# Reshaping a minibinder for a Jannaschia phosphohistidine phosphatase

The binder covers a loop-rich surface of phosphohistidine phosphatase from Jannaschia. This surface includes an exposed tryptophan, a run of aspartates, a tyrosine and leucine patch, and a pocket lined with histidines and arginines. The 94-residue minibinder meets it mainly with its first helix, its fourth helix and its C-terminal tail.

Target sequence: MKLILLRHTKSDWSDPDQDDHDRPLNDRGRAAARAMGEWLTSRRHLPDLILCSDATRTRQTLAALGLPETTTETRPDLYLSDAEMIVALARKQTADCVLIVSHNPGIAEAAKQLAATPPVHPEFARYPTGACLVVEIVDDQPGRVLDFAVPRDFE

Starting binder: MSERERRRALRARERERKAIIRDYLRLKASKSSKRRREILEEMGRHFERMHNSGLLTPYFNPPEFIKQFGDDDPDNLSDDDLDDLREIIESVLD

Computed backbone of the complex, before any changes:
Amino acid sequence: MKLILLRHTKSDWSDPDQDDHDRPLNDRGRAAARAMGEWLTSRRHLPDLILCSDATRTRQTLAALGLPETTTETRPDLYLSDAEMIVALARKQTADCVLIVSHNPGIAEAAKQLAATPPVHPEFARYPTGACLVVEIVDDQPGRVLDFAVPRDFE
Amino acid sequence: MSERERRRALRARERERKAIIRDYLRLKASKSSKRRREILEEMGRHFERMHNSGLLTPYFNPPEFIKQFGDDDPDNLSDDDLDDLREIIESVLD
Repeated sequence: MKLILLRHTKSDWSDPDQDDHDRPLNDRGRAAARAMGEWLTSRRHLPDLILCSDATRTRQTLAALGLPETTTETRPDLYLSDAEMIVALARKQTADCVLIVSHNPGIAEAAKQLAATPPVHPEFARYPTGACLVVEIVDDQPGRVLDFAVPRDFE
Repeated sequence: MSERERRRALRARERERKAIIRDYLRLKASKSSKRRREILEEMGRHFERMHNSGLLTPYFNPPEFIKQFGDDDPDNLSDDDLDDLREIIESVLD
């Protein structure tokens, strides 16, 4: 199974009183999501199943990727979920290529656990907004990293 | 963690997150090194409460994080330093 772990892109901090679940992307985040979607498409990393946190910023990131239509689940249990939840959810899937869109620190820790050898990229450990790992997973073993990028790679 | 415990933790996290973001915006707007130092200390207390309540990863050390910015002269916090601070906050909250 190919697994794609995407952290939402940059969100809006202009209203500190806004509920976190509803907090949207900012302009930089929307542009970054388009760039990450173009990268995913150019590298032929196209999911058969999408599991997306139900937060506004993750759903907006997904929409801005511009991926072909595919089966999508909007999931409350991916909202600010920990790495254990993300990994367990991923390993339950039978689809050939699964995209998960979620949040730090859980998605960064999930990426670290699932990469048998971390990608040689200075940003991997920090897993900034819009960071995206592509990993091939076989059974319960740590996976082979296929690709990794962050939005700054395209600036 | 039970669903009830998860919902309670998310509400507590939300209160501290809003306070930390307010402190970040106040820090960005401040021109006084004394005021900036006070805001960084306040931000550190919010992170410490989250850490002590199990709302942060066990590897994040709030006192050491705040000390890094406070050991540098707060008068010399650049726009790049404030952007780095935001990215660190995002990495643990977002």

Every structure and every change in binding described here is a prediction rather than a measurement. Each candidate is made from, and compared with, the best design so far, called the parent. Swaps are always in the binder, and target residues are identified as such.

## The tryptophan and the acidic loop

The first candidate carries Ile89→Arg in helix 4, and computed binding goes down. Ile89 rests against target Trp13, whereas the arginine finds no lasting partner and the binder adopts a different pose. A compact hydrophobic side chain probably suits the indole ring better here than a long, charged one. The starting design remains the parent.

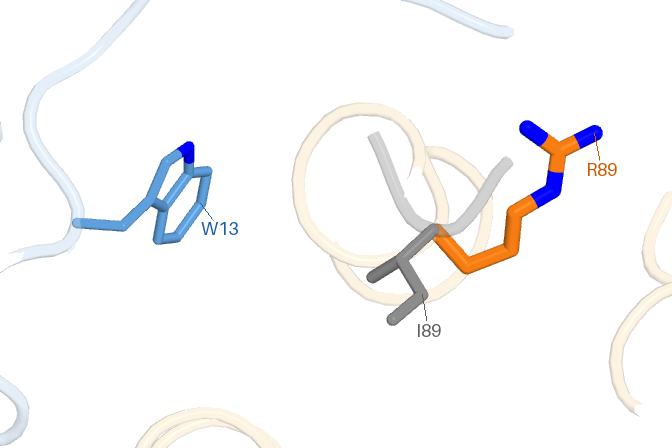
Ile89→Arg beside target Trp13, with the old side chain in gray, the new one in orange and the target in blue. These views use one predicted model apiece and draw its polar contacts as dashes; the description keeps to bonds found in a majority of the models.

Glu14→Asn, in helix 1, leaves computed binding about level, and the parent stays. The glutamate hydrogen-bonds to the backbone of target Asp20 but holds its negative charge near target Asp19 and Asp20. Asparagine removes that repulsion and bonds to target Tyr79 instead. Neighbouring Arg13 and Arg17 lose contacts, however, which may cancel any benefit.

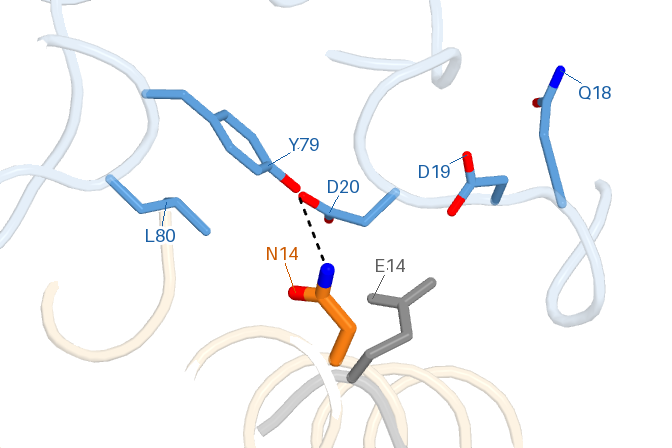
Glu14→Asn among target Asp19, Asp20 and Tyr79.

Together, Arg6→Lys, Arg17→Lys and Tyr24→Ala are expected to hurt greatly. In the parent, Arg6 bonds to the backbone of target Tyr79, Arg17 forms a salt bridge with target Asp20, and Tyr24 leans on target Trp13. Lysine keeps the charge without arginine's broad hydrogen-bonding group, and alanine removes the ring. The candidate cannot be placed reliably on the target, and no single swap can be blamed.

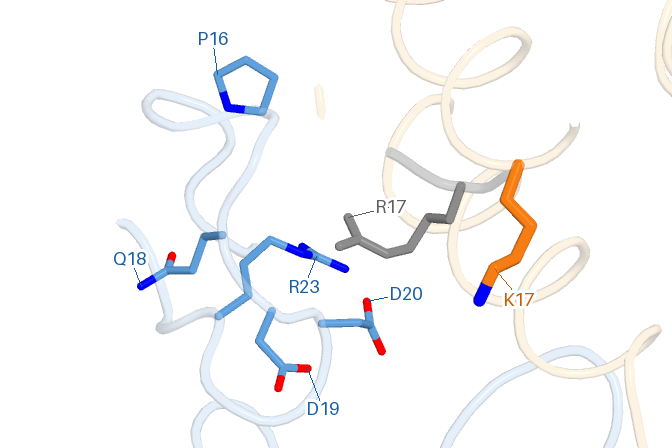
Arg17→Lys near target Gln18, Asp20 and Arg23.

A candidate with Arg6→Lys, Glu14→Trp and Arg22→Lys is far inferior by the score. It alters the bond from Arg6 to target Tyr79 and the salt bridge from Arg22 to target Asp17, while putting a bulky ring beside target Asp20. Crowding or weaker polar contacts could be responsible, but there is no dependable bound arrangement to inspect.

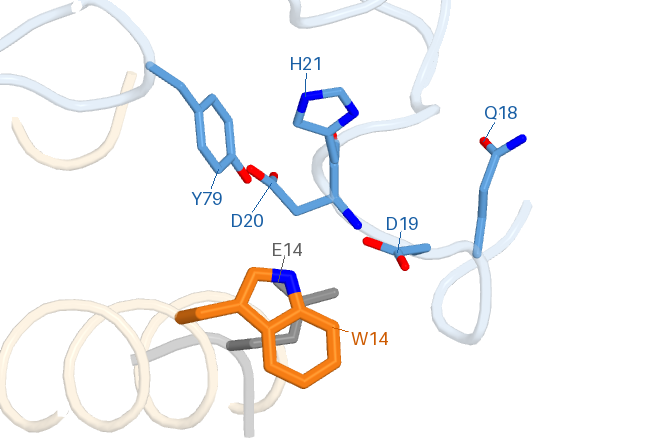
Glu14→Trp with target Asp19, Asp20, His21 and Tyr79.

## The basic pocket and the leucine patch

With Arg13→Lys, Leu93→Phe and Asp94→Asn, computed binding falls steeply. Arg13 lies against target Leu80, which Leu93 only grazes. Asp94 reaches into the pocket, hydrogen-bonding to target His8 and Ser11 and pairing with target Arg23 and Arg57. Losing its side-chain charge is a plausible cost, although the swaps come together and the new pose is unresolved.

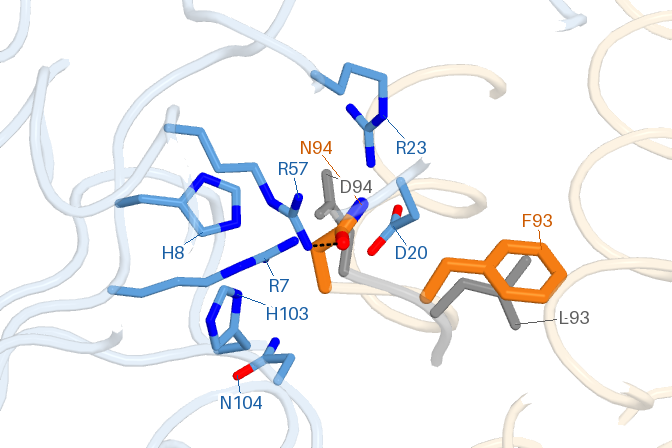
Asp94→Asn and Leu93→Phe near target His8, Arg23, Arg57 and Asn104.

Arg13→Tyr, alone in helix 1, is expected to help. The tyrosine keeps the contact with target Leu80 and also lies against target Asp20, suggesting that a flat ring fills the space between them better than a flexible chain. Elsewhere, Arg6 gains a bond to the backbone of target Pro76, Pro58 meets target Pro105, and Leu93 reaches target Trp13 as Tyr24 leaves it. This candidate becomes the parent.

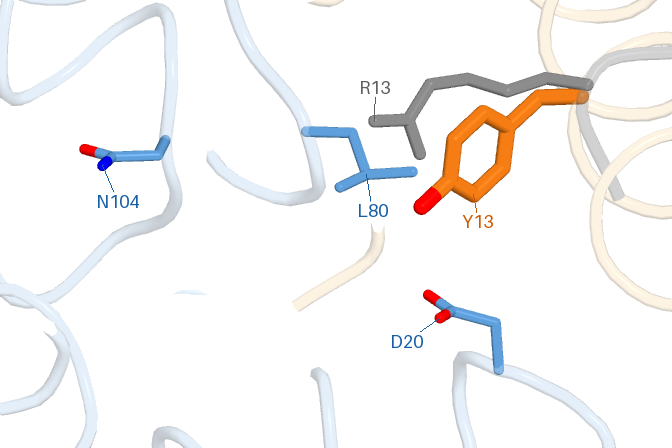
Arg13→Tyr with target Asp20, Leu80 and Asn104.

## Helix 1 along the aspartates

Combining Tyr13→Leu, Lys18→Glu and Ile21→Asp sends computed binding far down. The parent's Lys18 pairs with target Asp19, and Ile21 covers target Trp13 and Pro16. The swaps bring negative charge toward an already acidic loop and remove the ring at position 13. Repulsion and lost packing are reasonable suspects, but the prediction settles on no trustworthy complex.

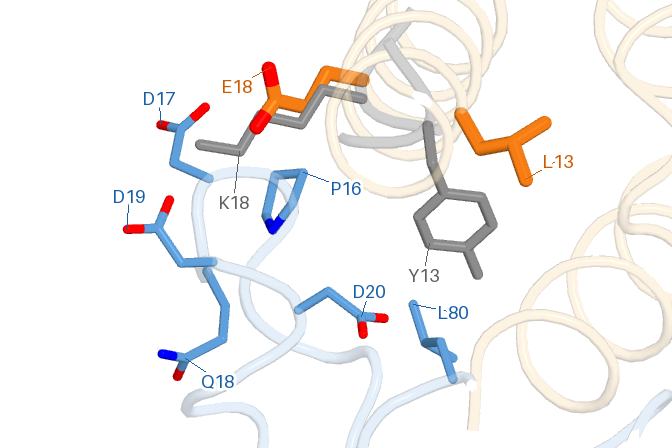
Lys18→Glu and Tyr13→Leu, laid onto the parent's pose, near target Asp19, Asp20 and Leu80.

The candidate bearing Glu14→Asp, Arg17→Ile and Leu93→Met is superior by the score. Asp14 keeps the bond to the backbone of target Asp20, though it still sits near the like charge of target Asp19. Ile17 gives up the salt bridge to target Asp20 but stays in contact with it, and no longer puts a positive charge beside target Arg23. Position 93 trades contact with target Trp13 for a hydrogen bond from its backbone to target Arg7.

Relief of repulsion and a reseated tail may both contribute, but their shares cannot be separated. All three swaps join Tyr13 in the new parent.

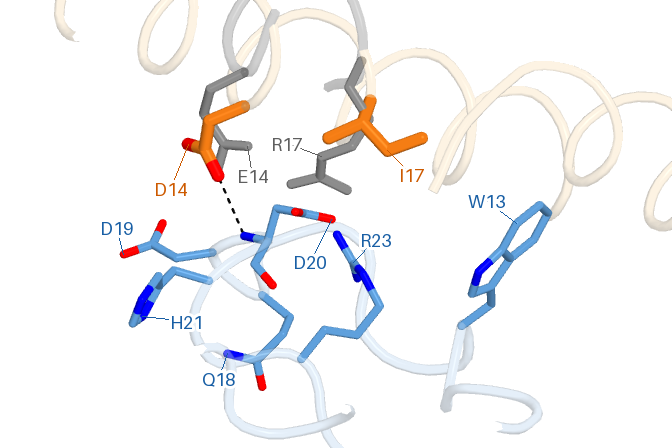
Arg17→Ile and Glu14→Asp beside target Asp19, Asp20 and Arg23.

## Helix 4 and the tail

Glu87→Asp, Val92→Ser and Asp94→Ser are expected to hurt as a group. The shorter acid at 87 moves its salt bridge from target Arg152 to target Lys10. Ser94 stays in the pocket, touching target Leu80 and His103, but cannot pair its charge with target Arg57 as the aspartate does. That loss may be part of the cost.

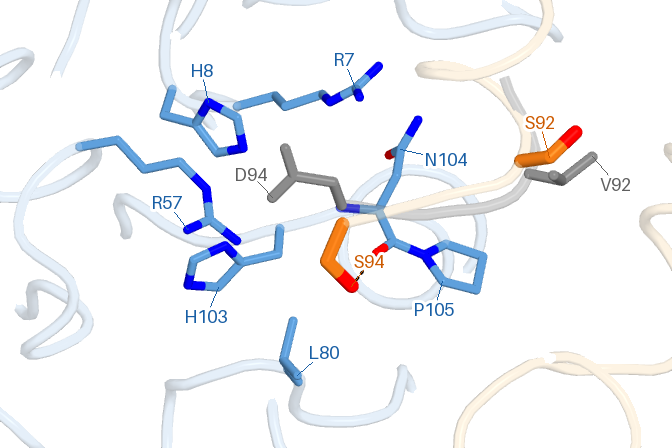
Asp94→Ser and Val92→Ser near target His8, Arg57, His103 and Pro105.

Val92→Ser by itself lowers computed binding, so it may also contribute to the preceding result. Valine only brushes target Pro105, and serine has no persistent partner, while Asp94 rearranges in the pocket. These contacts do not clearly explain the decline. Serine may support the end of helix 4 less well.

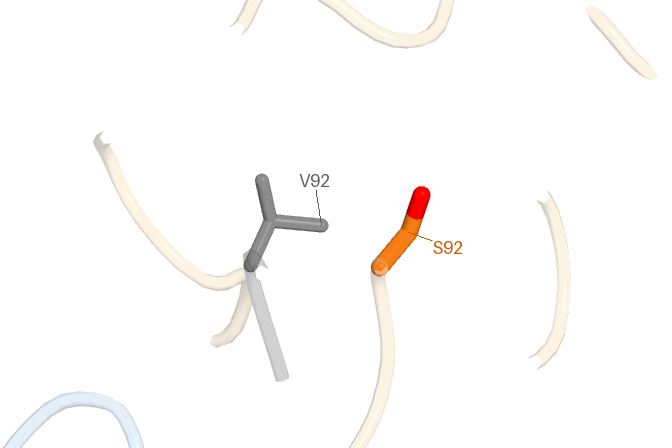
Val92→Ser, with no target residue near enough to be drawn.

Glu90→Arg makes a candidate that is far inferior by the score. Glu90 forms a salt bridge with target Lys10, lies against target Trp13 and bonds through its backbone to target Arg7. Arginine keeps none of this, and the binder shifts, loosening parts of helix 1 too. Placing a positive charge opposite the lysine is the likely cause.

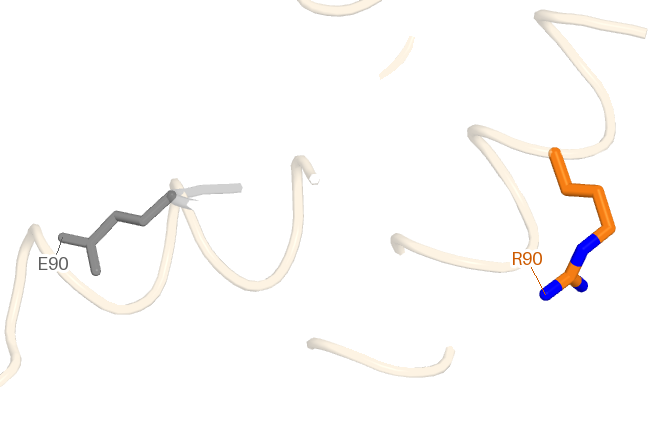
Glu90→Arg, with the parent laid onto the new pose and no target residue close enough to be drawn.

Computed binding drops sharply with Asp14→Lys, Lys18→Arg and Arg86→Asn. In the parent, Asp14 and Lys18 engage the acidic loop, while Arg86 stretches across target Lys10 and Trp13 and bonds to the backbone of target Ser11. Asparagine may be too short for that role. Without a credible pose the cause stays open, but extra positive charge facing the aspartates does not rescue this combination.

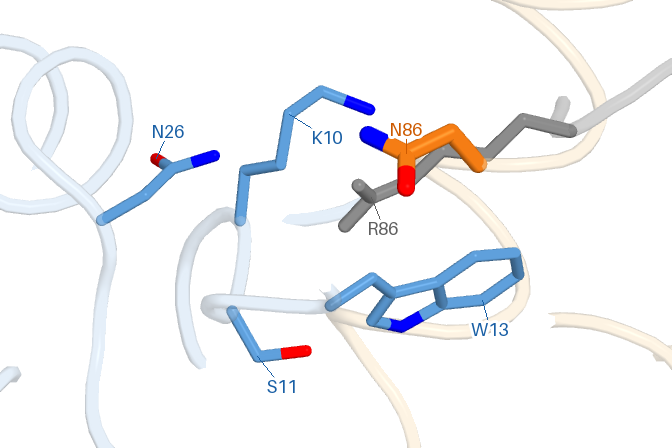
Arg86→Asn, laid onto the parent's pose, near target Lys10, Ser11 and Trp13.

## The rim and the ends of helix 1

Arg26→Glu, Asp83→Glu and Met93→Val are expected to make little difference. Positions 26 and 83 have no stable target contact in the parent, and Glu83 merely skims target Arg28. Val93 loses the backbone bond to target Arg7, while new bonds from Arg22 to target Pro16 and from Ser91 to target Asn104 may compensate. The parent is kept.

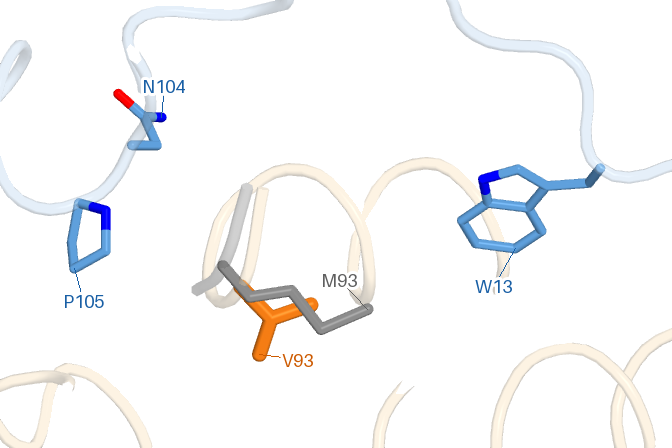
Met93→Val with target Trp13, Asn104 and Pro105.

Tyr24→Phe roughly ties with the parent by the score and is not carried forward. Either ring sits against target Trp13, so the hydroxyl appears to add little.

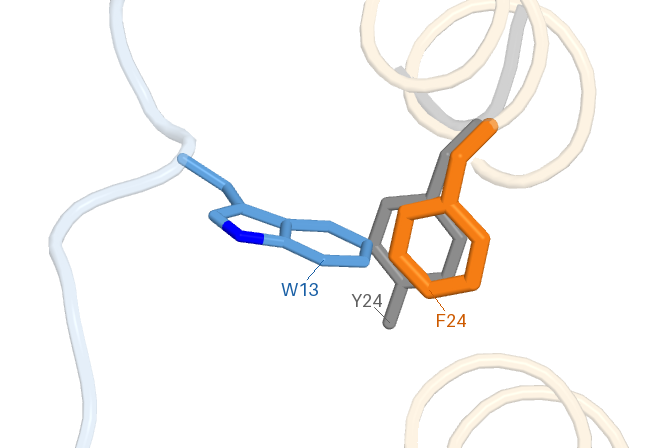
Tyr24→Phe beside target Trp13.

Leu10→Trp is expected to hurt severely. Leucine fits against target Tyr79 and Leu80, whereas the tryptophan candidate has no well-defined placement. Both side chains are hydrophobic, so the size and shape of the indole are the probable trouble.

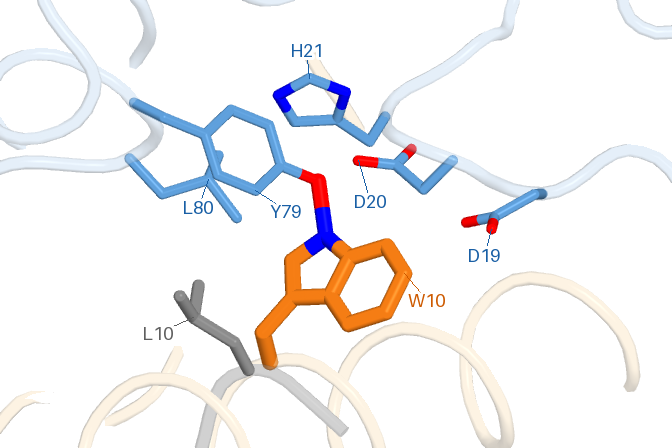
Leu10→Trp near target His21, Tyr79 and Leu80.

After Arg6→Ile, computed binding goes down a long way. Arg6 donates hydrogen bonds to the backbone of target Pro76 and Tyr79, which an isoleucine side chain cannot do. No convincing complex emerges, suggesting that the arginine helps fix this end of helix 1.

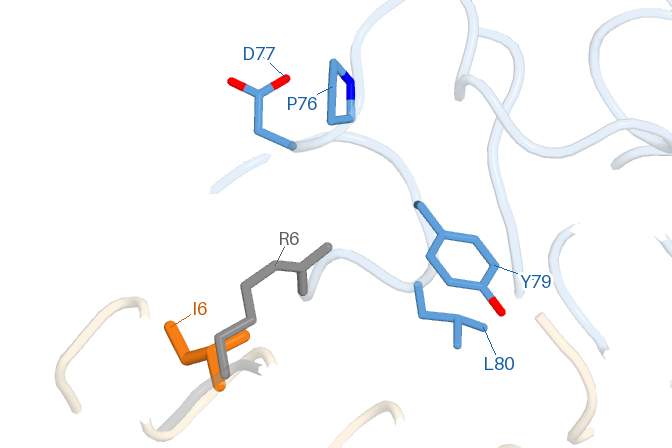
Arg6→Ile, laid onto the parent's pose, near target Pro76 and Tyr79.

## The basic residues facing helix 4

The set Arg86→Gln, Ser91→Asp and Asp94→Ser is inferior by the score. Gln86 still touches target Trp13 but lets go of target Lys10 and Ser11. Asp91 gains a salt bridge with target Arg126, while Ser94 loses the one with target Arg57, along with the backbone bond to target Asn104. The new charge pair apparently does not repay these losses.

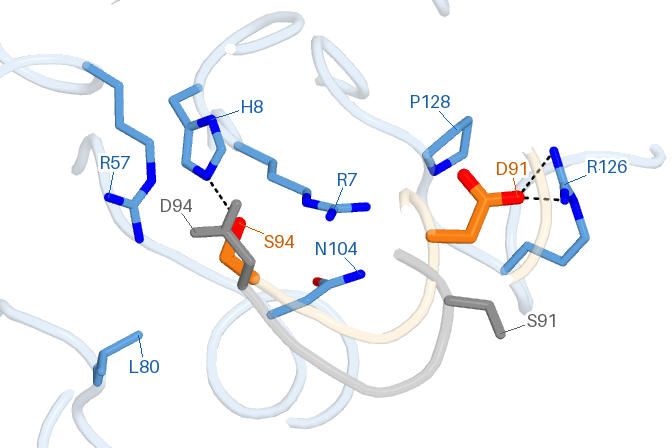
Asp94→Ser and Ser91→Asp with target Arg7, His8, Arg57 and Arg126.

With Tyr13→His, Arg86→Tyr and Glu87→Asp, computed binding declines. His13 keeps contact with target Leu80 but no longer reaches target Asp20. Tyr86 preserves the arginine's packing and hydrogen bond, and Asp87 again turns from target Arg152 to target Lys10. Asp94 also loses its backbone bonds to target Arg7 and His8. The smaller ring, the shorter acid or the resettled tail could each matter.

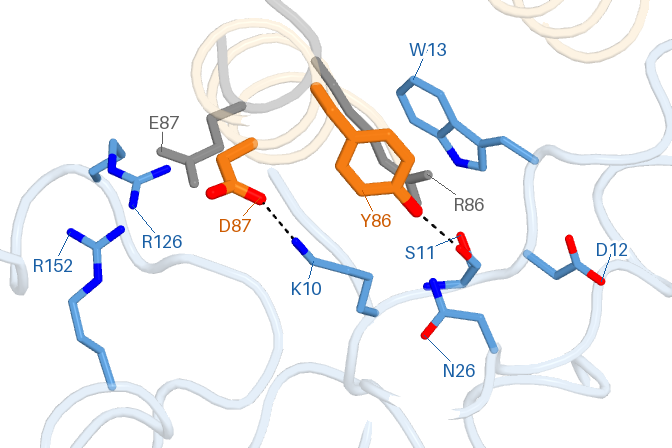
Arg86→Tyr and Glu87→Asp near target Lys10, Ser11, Trp13 and Arg152.

## The whole interface

The best design carries Arg13→Tyr, Glu14→Asp, Arg17→Ile and Leu93→Met. Its predicted binding is far better than that of the starting design, and its interface is modelled with confidence.

Final binder: MSERERRRALRAYDREIKAIIRDYLRLKASKSSKRRREILEEMGRHFERMHNSGLLTPYFNPPEFIKQFGDDDPDNLSDDDLDDLREIIESVMD

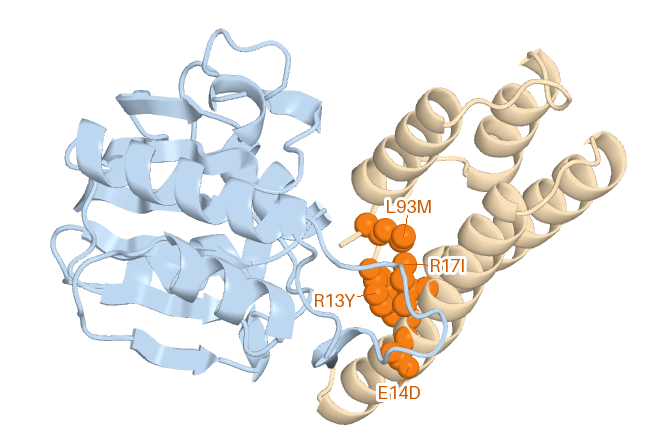
The final complex, with the target in pale blue, the binder in pale orange and the side chains that differ from the start as orange spheres.

Along helix 1, the predictions favor an arginine at 6 to bond with the target's backbone, a moderately sized hydrophobic residue at 10, and a tyrosine at 13 spanning target Asp20 and Leu80. Asp14, Ile17 and Met93 are favored as a set. Around target Trp13, the preferred design keeps hydrophobic side chains at 21 and 89, a long side chain at 86, and a ring at 24, where tyrosine and phenylalanine serve about equally.

On the basic side of the site, the predictions favor a glutamate at 90 facing target Lys10, and valine over serine at 92. They also lean toward an aspartate at 94 facing target Arg57, although that evidence, as for positions 21 and 86, comes only from combined swaps. They argue against arginine at 89 or 90, a bulky ring at 10 and a nonpolar side chain at 6, and more tentatively against acids at 18 and 21 beside the target's acidic loop.